# Mutating a nanobody against a Spirochaetota cupin

How can one binder complement a surface where acidic and basic side chains lie among aromatic rings, prolines and exposed backbone? Burying a polar group costs it its water, so shape and hydrogen bonding must be satisfied together. The target posing this problem is a cupin type-2 domain-containing protein from a Spirochaetota bacterium.

Target sequence: MYEHFVIRAWKERGELCEKPYKREIVPLFGPELRKVPEFNVNITYIDPFSRTQYHSHVIAELIWVLSGHGEVLMEKEKYALEPDTVLYVPKGVFHHIINNSPETMKLINVFAPGMNRAEQKKRVVTKDPPVEQGRD

Starting nanobody: QVQLQESGGGLVQAGGSLRLSCAASGNISSFQRVGWYRQAPGKEREFVAGIFDDKIDYADSVKGRFTISRDNAKNTVYLQMNSLKPEDTAVYYCAARRQHATKWYWGQGTQVTVSS

Computed backbone of the complex, before any changes:
Amino acid sequence: MYEHFVIRAWKERGELCEKPYKREIVPLFGPELRKVPEFNVNITYIDPFSRTQYHSHVIAELIWVLSGHGEVLMEKEKYALEPDTVLYVPKGVFHHIINNSPETMKLINVFAPGMNRAEQKKRVVTKDPPVEQGRD
Amino acid sequence: QVQLQESGGGLVQAGGSLRLSCAASGNISSFQRVGWYRQAPGKEREFVAGIFDDKIDYADSVKGRFTISRDNAKNTVYLQMNSLKPEDTAVYYCAARRQHATKWYWGQGTQVTVSS
């Protein structure tokens, strides 16, 4: 019976993350959720004119833009995001995603290998993003 | 299709109060996320206050001064703005989305001007 591995994500209730900015995270799979040890998988909804925290983690992350437009800062480099942009975040690389639009940006996040929440939280490093200065 | 319409903006002296209303043409209780954003001239639109399901949040700059509420029977969302400052001068927008939707509904905006 594999029904519990087939998730209608639009029916799942997410959690509002308040800091530093508004976004909703909908967990789908992980070691603690549905007993999936190989991955942590979420959908993230970033509110209009919001962003994720500037951080790094000790496990690799794949981010797939499902809808919306914005940008990612990876270390000091900015890249535009649009639907079907896929990015790989290596271990230890600081990044955050910025939604500069009046619509939600929807992402899928895959972390590998899977890690329980307490261990993952202990290993996340946060800092202030680089202050953007006029280039040129 | 749902339409949102703001009202209650205007000119007010610093320290004063205003109450903004956002009337919805559809059932407001169907929106998981409702809130207020604002945009001052030459600045990006920013979050002010919002309701996500039954949780309320505020931007740090307005916390303690502004109160958001929802009246589902009247299909209306309110923003009570107290202790207004010149920095609060902006066009205020009502916005809402349904559960997990990426499309947001936006009002046309209402001007709030706070004179010193």
């Amino acid at each position: 019976m594999y029904e519990h591995f087939v998730i209608r994500a639009w029916k799942e209730r997410g959690e509002l993350c308040e800091k530093p900015y508004k976004r909703e995270i909908v967990p789908l799979f992980g070691p603690e959720l549905r007993k999936v040890p190989e991955f942590n998988v979420n959908i993230t909804y970033i509110d209009p004119f919001s962003r994720t925290q500037y951080h790094s983690h000790v496990i690799a992350e794949l981010i797939w833009v499902l809808s919306g437009h914005g940008e990612v800062l990876m270390e000091k480099e900015k890249y535009a995001l649009e639907p079907d942009t896929v990015l790989y975040v290596p271990k230890g690389v600081f990044h955050h995603i910025i939604n500069n639009s009046p619509e939600t940006m929807k992402l899928i996040n895959v972390f590998a290998p899977g890690m329980n929440r307490a261990e993952q939280k202990k290993r996340v490093v946060t800092k202030d993003p680089p202050v953007e200065q006029g280039r040129d | 299709q749902v339409q949102l319409q703001e009202s209650g903006g205007g000119l007010v002296q610093a320290g004063g109060s205003l109450r903004l209303s956002c009337a919805a043409s559809g059932n407001i209780s169907s929106f998981q996320r409702v809130g207020w954003y604002r945009q001052a001239p030459g600045k990006e639109r920013e979050f002010v206050a919002g309701i996500f399901d039954d949780k309320i949040d505020y931007a740090d700059s307005v916390k303690g001064r502004f109160t958001i509420s929802r009246d589902n029977a009247k299909n209306t969302v309110y923003l009570q703005m107290n202790s207004l400052k010149p920095e609060d001068t902006a066009v205020y927008y009502c916005a809402a989305r349904r559960q997990h939707a990426t499309k947001w509904y936006w009002g046309q905006g209402t001007q709030v001007t706070v004179s010193s």

All structures and outcomes here are computed predictions, and none has been measured. Numbering is sequential along each chain and follows no antibody scheme. Target residues are labelled as such; all others belong to the binder. Each mutant is built on and compared with the incumbent, the best design so far, and only an improvement is carried forward.

## D57->R

With D57->R in CDR2, predicted affinity falls. The aspartate forms a salt bridge with target K22, despite lying near the acidic target E18. Arginine pairs with target E18 instead, and F52 loses its packing against target L16. Relieving the repulsion apparently does not repay these losses.

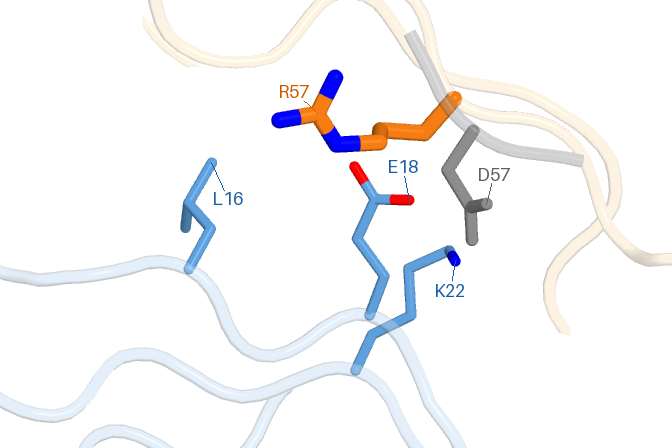
D57->R is shown with the old side chain in gray, the new one in orange, and target L16, E18 and K22 in blue. These views use one predicted model apiece and draw its polar contacts as dashes; the text follows the consensus of the predictions, so the two can differ.

## A101->G

A101->G in CDR3 is predicted to be tolerated, with no clear gain. Alanine only grazes target T104 and glycine makes no lasting contact, so the methyl group seems to contribute little.

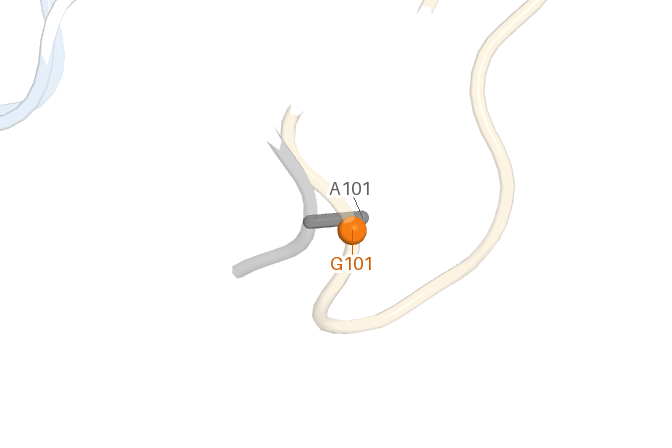
A101->G is shown with no target residue near enough to draw.

## D57->N

The D57->N mutant is expected to be a weaker binder. Asparagine still rests against target E18 but cannot form the salt bridge to target K22. Both replacements lose that pair, which suggests that the negative charge matters here.

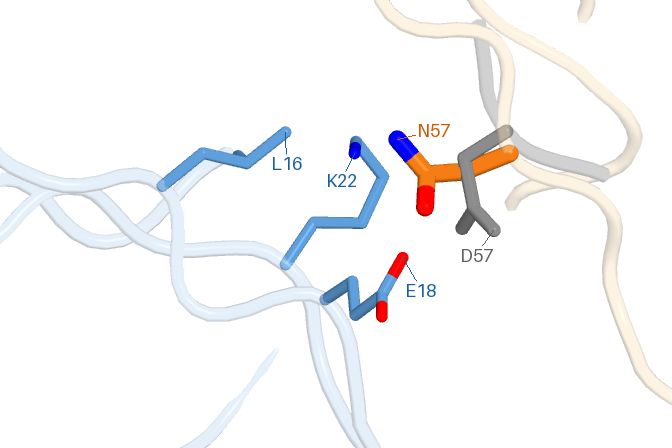
D57->N appears beside target L16, E18 and K22.

## D53->S

D53->S in CDR2 leaves predicted affinity essentially unchanged. The salt bridge to target R13 disappears, while D57 gains packing against target L16. Either the new contact compensates or this ion pair is worth little, as is common for pairs exposed to water.

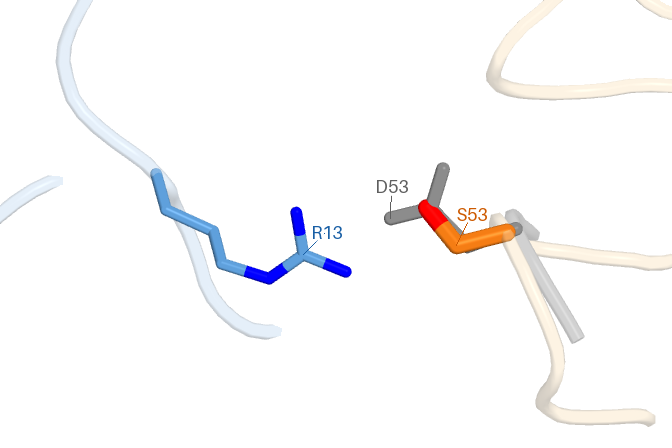
D53->S is drawn with target R13.

## R33->N

The modelled interface deteriorates with R33->N in CDR1. Arginine forms a salt bridge with target D47, which the shorter, neutral asparagine scarcely reaches. A new hydrogen bond from R97 to target T104 is apparently insufficient compensation.

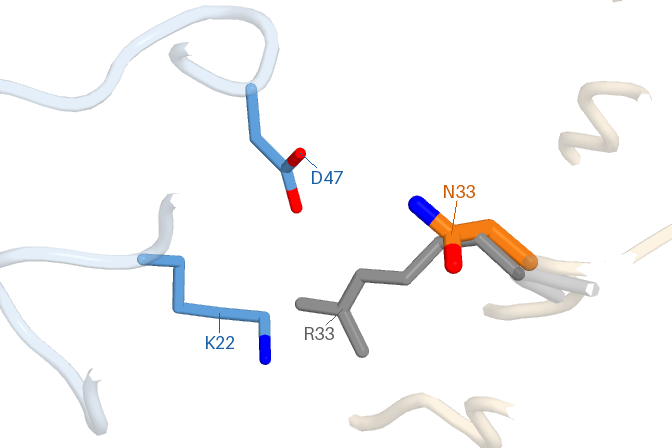
R33->N is shown with target K22 and D47.

## W104->K

W104->K in CDR3 is predicted to be severely damaging. Tryptophan lies against target D47, P48 and E103 and hydrogen-bonds to target T104. The mutant cannot be placed reliably, so its contacts are unknown, but a flexible lysine is probably a poor substitute for the broad ring.

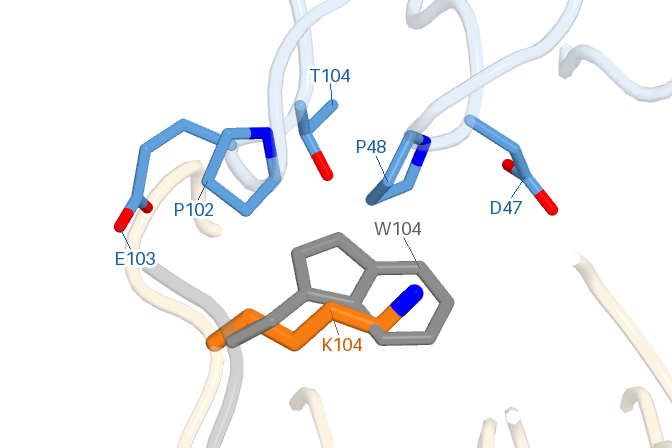
W104->K is shown with target D47, P48, P102, E103 and T104.

## W104->R

Predicted affinity is far lower with W104->R. Again no dependable binding geometry emerges. Although target D47 and E103 are acidic, a positive charge seems unable to replace tryptophan's packing and hydrogen bond.

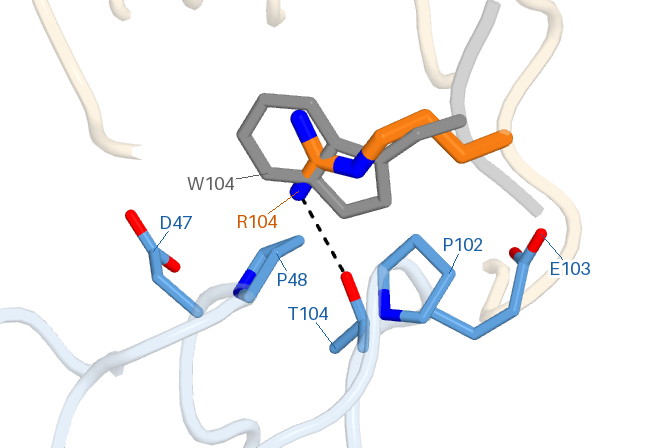
W104->R appears with target D47, P48, P102, E103 and T104.

## H100->R

With H100->R in CDR3, the modelled interface improves, and this mutant becomes the incumbent. Histidine hydrogen-bonds to target E24 and the backbone of target W10 and E12. Arginine makes a salt bridge to target E24 and bonds to the backbone of target A9 and E12, keeping the packing against target Y45 but losing that against target W10 and V26.

Its charged group, rich in hydrogen-bond donors, plausibly suits this cluster of oxygen atoms. Elsewhere, D57 gains a salt bridge to target K19, and R33 gains one to target E18 while approaching the like-charged target K22.

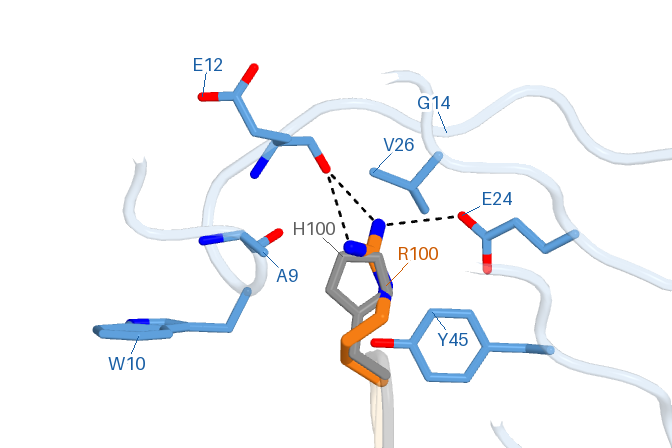
H100->R is drawn among target A9, W10, E12, G14, E24, V26 and Y45.

## Y58->L

Y58->L in CDR2 is predicted to be neutral and is not kept. Both residues hydrogen-bond to target K19 through their own backbone, which may explain why the side chain matters little.

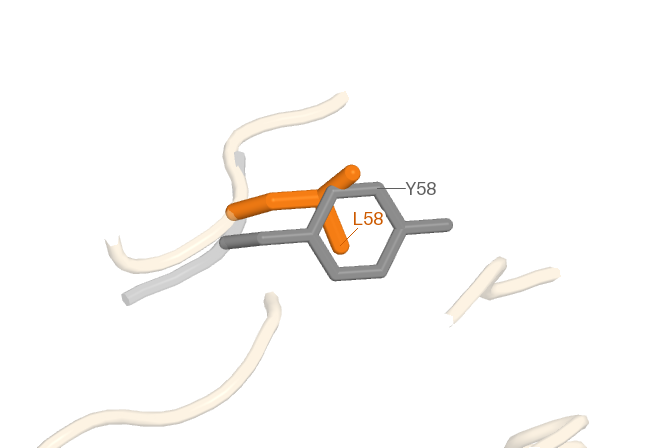
Y58->L is shown with no target residue within drawing distance.

## W104->F

Predicted affinity falls sharply with W104->F. Phenylalanine still covers target P48 and gains a backbone hydrogen bond to target E103, but loses the packing against that residue and the bond to target T104. Aromatic character alone thus seems inadequate: the size of the indole and its NH donor probably both count.

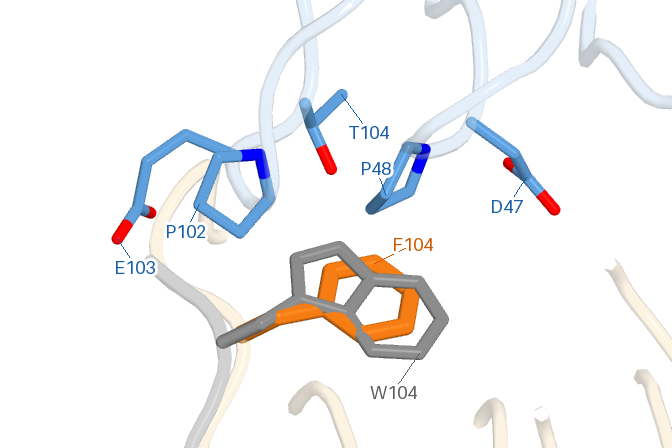
W104->F is shown beside target D47, P48, P102, E103 and T104.

## D57->F, T102->V and W104->F

The mutant combining D57->F, T102->V and W104->F is expected to be a much weaker binder. F57 exchanges salt bridges to target K19 and K22 for packing against target L16, E18 and K22. In CDR3, V102 preserves the backbone pairing with target T104, while F104 again lacks tryptophan's bond to it. W104->F is very damaging alone, so the effects of the other two mutations remain unresolved.

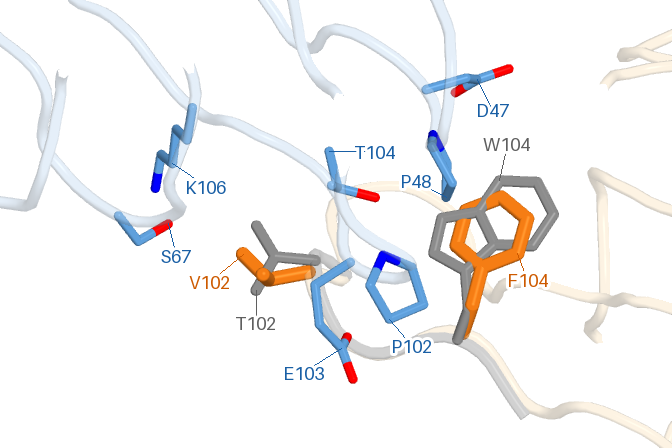
W104->F and T102->V appear with target D47, P48, S67, P102, E103, T104 and K106.

## R97->N

Predicted affinity rises with R97->N in CDR3, which joins H100->R in the incumbent. Both side chains merely brush target T104, so direct contacts do not explain the gain.

The neighbours may settle better: A101 gains a backbone hydrogen bond to target T104, R100 bonds to the backbone of target W10, and F52 meets target E18. R33 loses both its repulsion with target K22 and its salt bridge to target E18, and T102 loses packing against target T104.

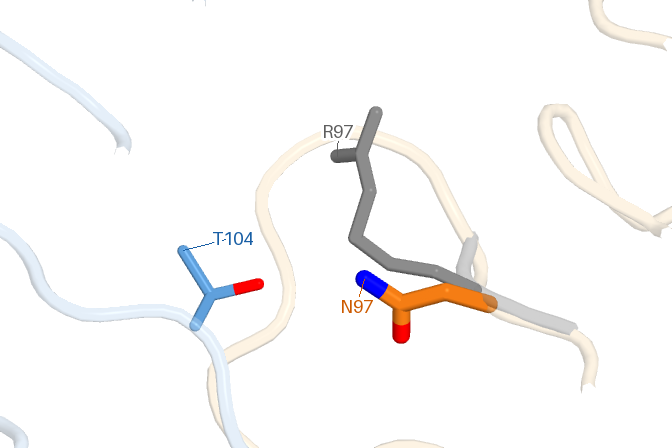
R97->N is drawn with target T104.

## F52->Y, Y58->F and R100->Y

Together, F52->Y, Y58->F and R100->Y are predicted to be highly damaging. In the incumbent, these positions provide packing against target E18, a backbone bond to target K19, and the arginine network around target E24. The mutant has no reliable placement. Losing that network is a plausible cause, but no single mutation is isolated.

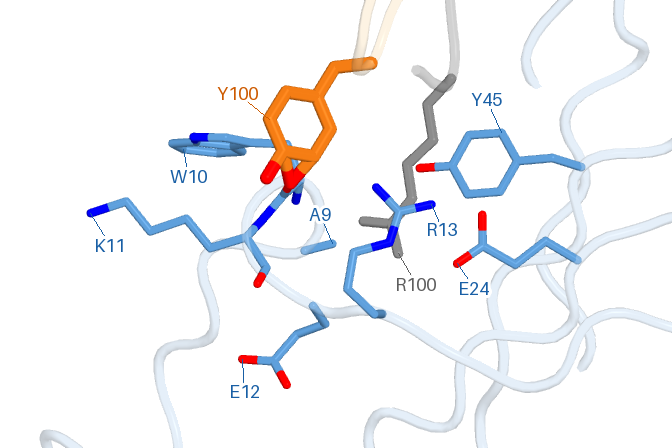
R100->Y is shown with target A9, W10, K11, E12, R13, E24 and Y45.

## R33->Y

For R33->Y, predicted affinity is lower. Tyrosine gives up the salt bridge to target D47 and finds no stable partner. Other losses include the D60 salt bridge to target K19 and the T102 hydrogen bond to target S67. As with asparagine, the result suggests a need for positive charge at position 33.

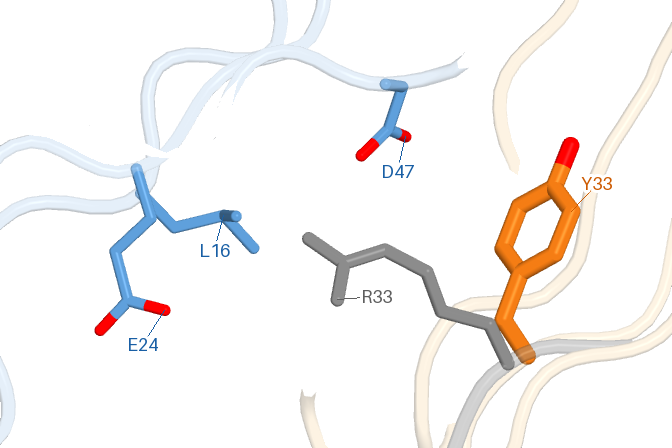
R33->Y appears with target L16, E24 and D47.

## Q32->R

Predicted affinity holds steady with Q32->R in CDR1, so the incumbent stays. Glutamine has no persistent contact, whereas arginine pairs with target E24, and F52 loses touch with target E18. An added salt bridge need not bring a net gain.

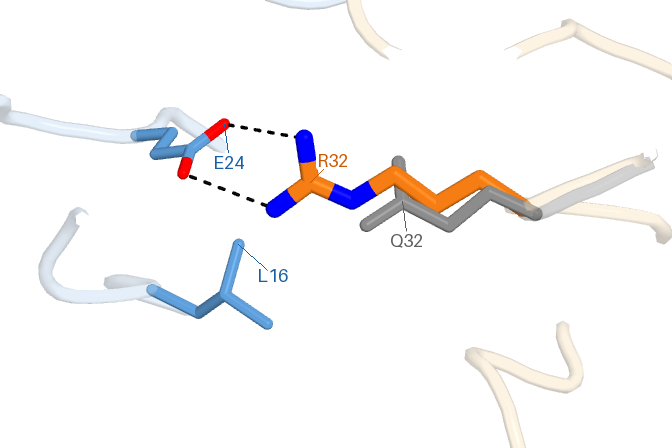
Q32->R is drawn beside target L16 and E24.

## Q32->R, F52->L and Y58->L

The combination of Q32->R, F52->L and Y58->L is predicted to be advantageous, and all three enter the incumbent. In CDR2, L52 rests against target L16, whereas phenylalanine lay against target E18. R32 has no lasting contact here, and L58 keeps its backbone bond to target K19. Q99 gains a hydrogen bond to target E24, and D57 gains packing against target E18.

The other two mutations are neutral separately, which points toward F52->L and its hydrophobic pairing, but it is not tested alone and the effect may be joint.

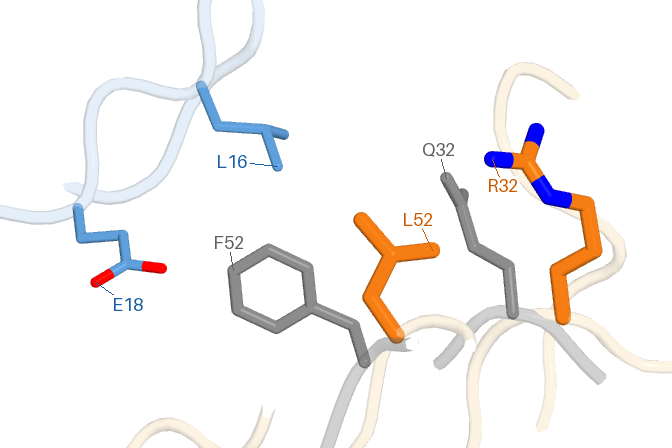
F52->L and Q32->R are shown with target L16 and E18.

## L52->A, K55->N and R98->P

With L52->A, K55->N and R98->P, the modelled interface deteriorates greatly. Alanine hardly reaches target L16, while positions 55 in CDR2 and 98 in CDR3 have no steady partner before or after. Q99 and A101 lose their hydrogen bonds to target E24 and T104, respectively. Lost packing or a proline-induced change in CDR3 shape could be responsible, but the effects cannot be separated.

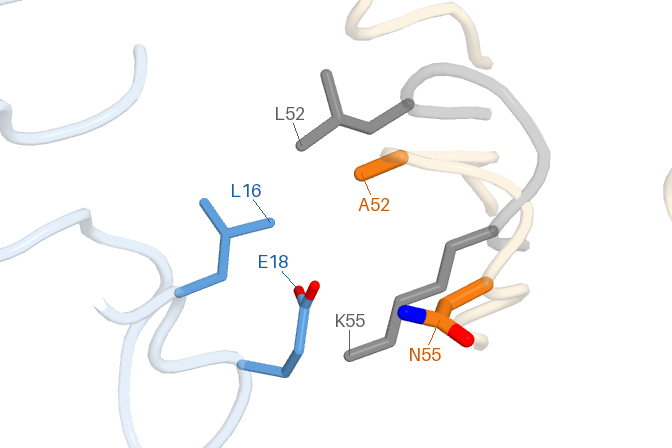
L52->A and K55->N appear with target L16 and E18.

## The resulting design and what this target favors

The best design carries Q32->R, F52->L, Y58->L, R97->N and H100->R. Its predicted affinity is far higher than that of the starting nanobody, and its interface is modelled with confidence.

Final sequence: QVQLQESGGGLVQAGGSLRLSCAASGNISSFRRVGWYRQAPGKEREFVAGILDDKIDLADSVKGRFTISRDNAKNTVYLQMNSLKPEDTAVYYCAANRQRATKWYWGQGTQVTVSS

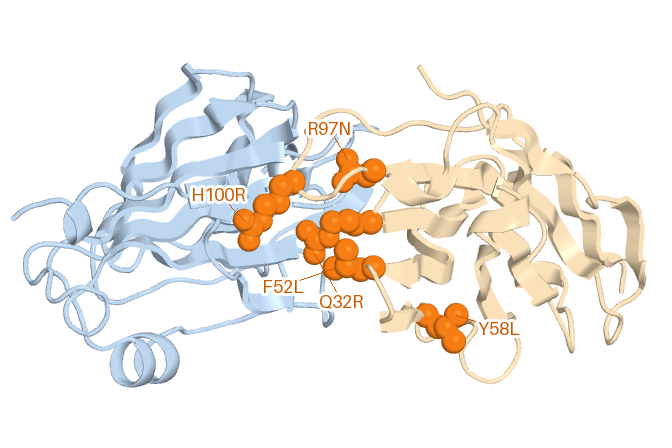
The whole final complex shows the target in pale blue and the binder in pale orange, with side chains that differ from the start as orange spheres.

Most clearly, the predictions favor tryptophan at 104, packed against target P48 and E103 and hydrogen-bonded to target T104. They also favor arginine at 100, facing target E24 and nearby backbone, arginine at 33 for target D47, and aspartate at 57 for target K19 and K22. Asparagine is preferred to arginine at 97, and, less certainly, leucine suits position 52 beside target L16.

The model also pairs the backbone of T102 with target T104 and places framework Y37, R45 and W106 against target F49, although these framework positions are untested.

The predictions argue against replacing the indole at 104 with a cation or a smaller ring, and against removing the charges at 33 and 57. Shrinking 52, putting proline at 98 and putting tyrosine at 100 also warrant caution, though each is disfavored only as part of a combination.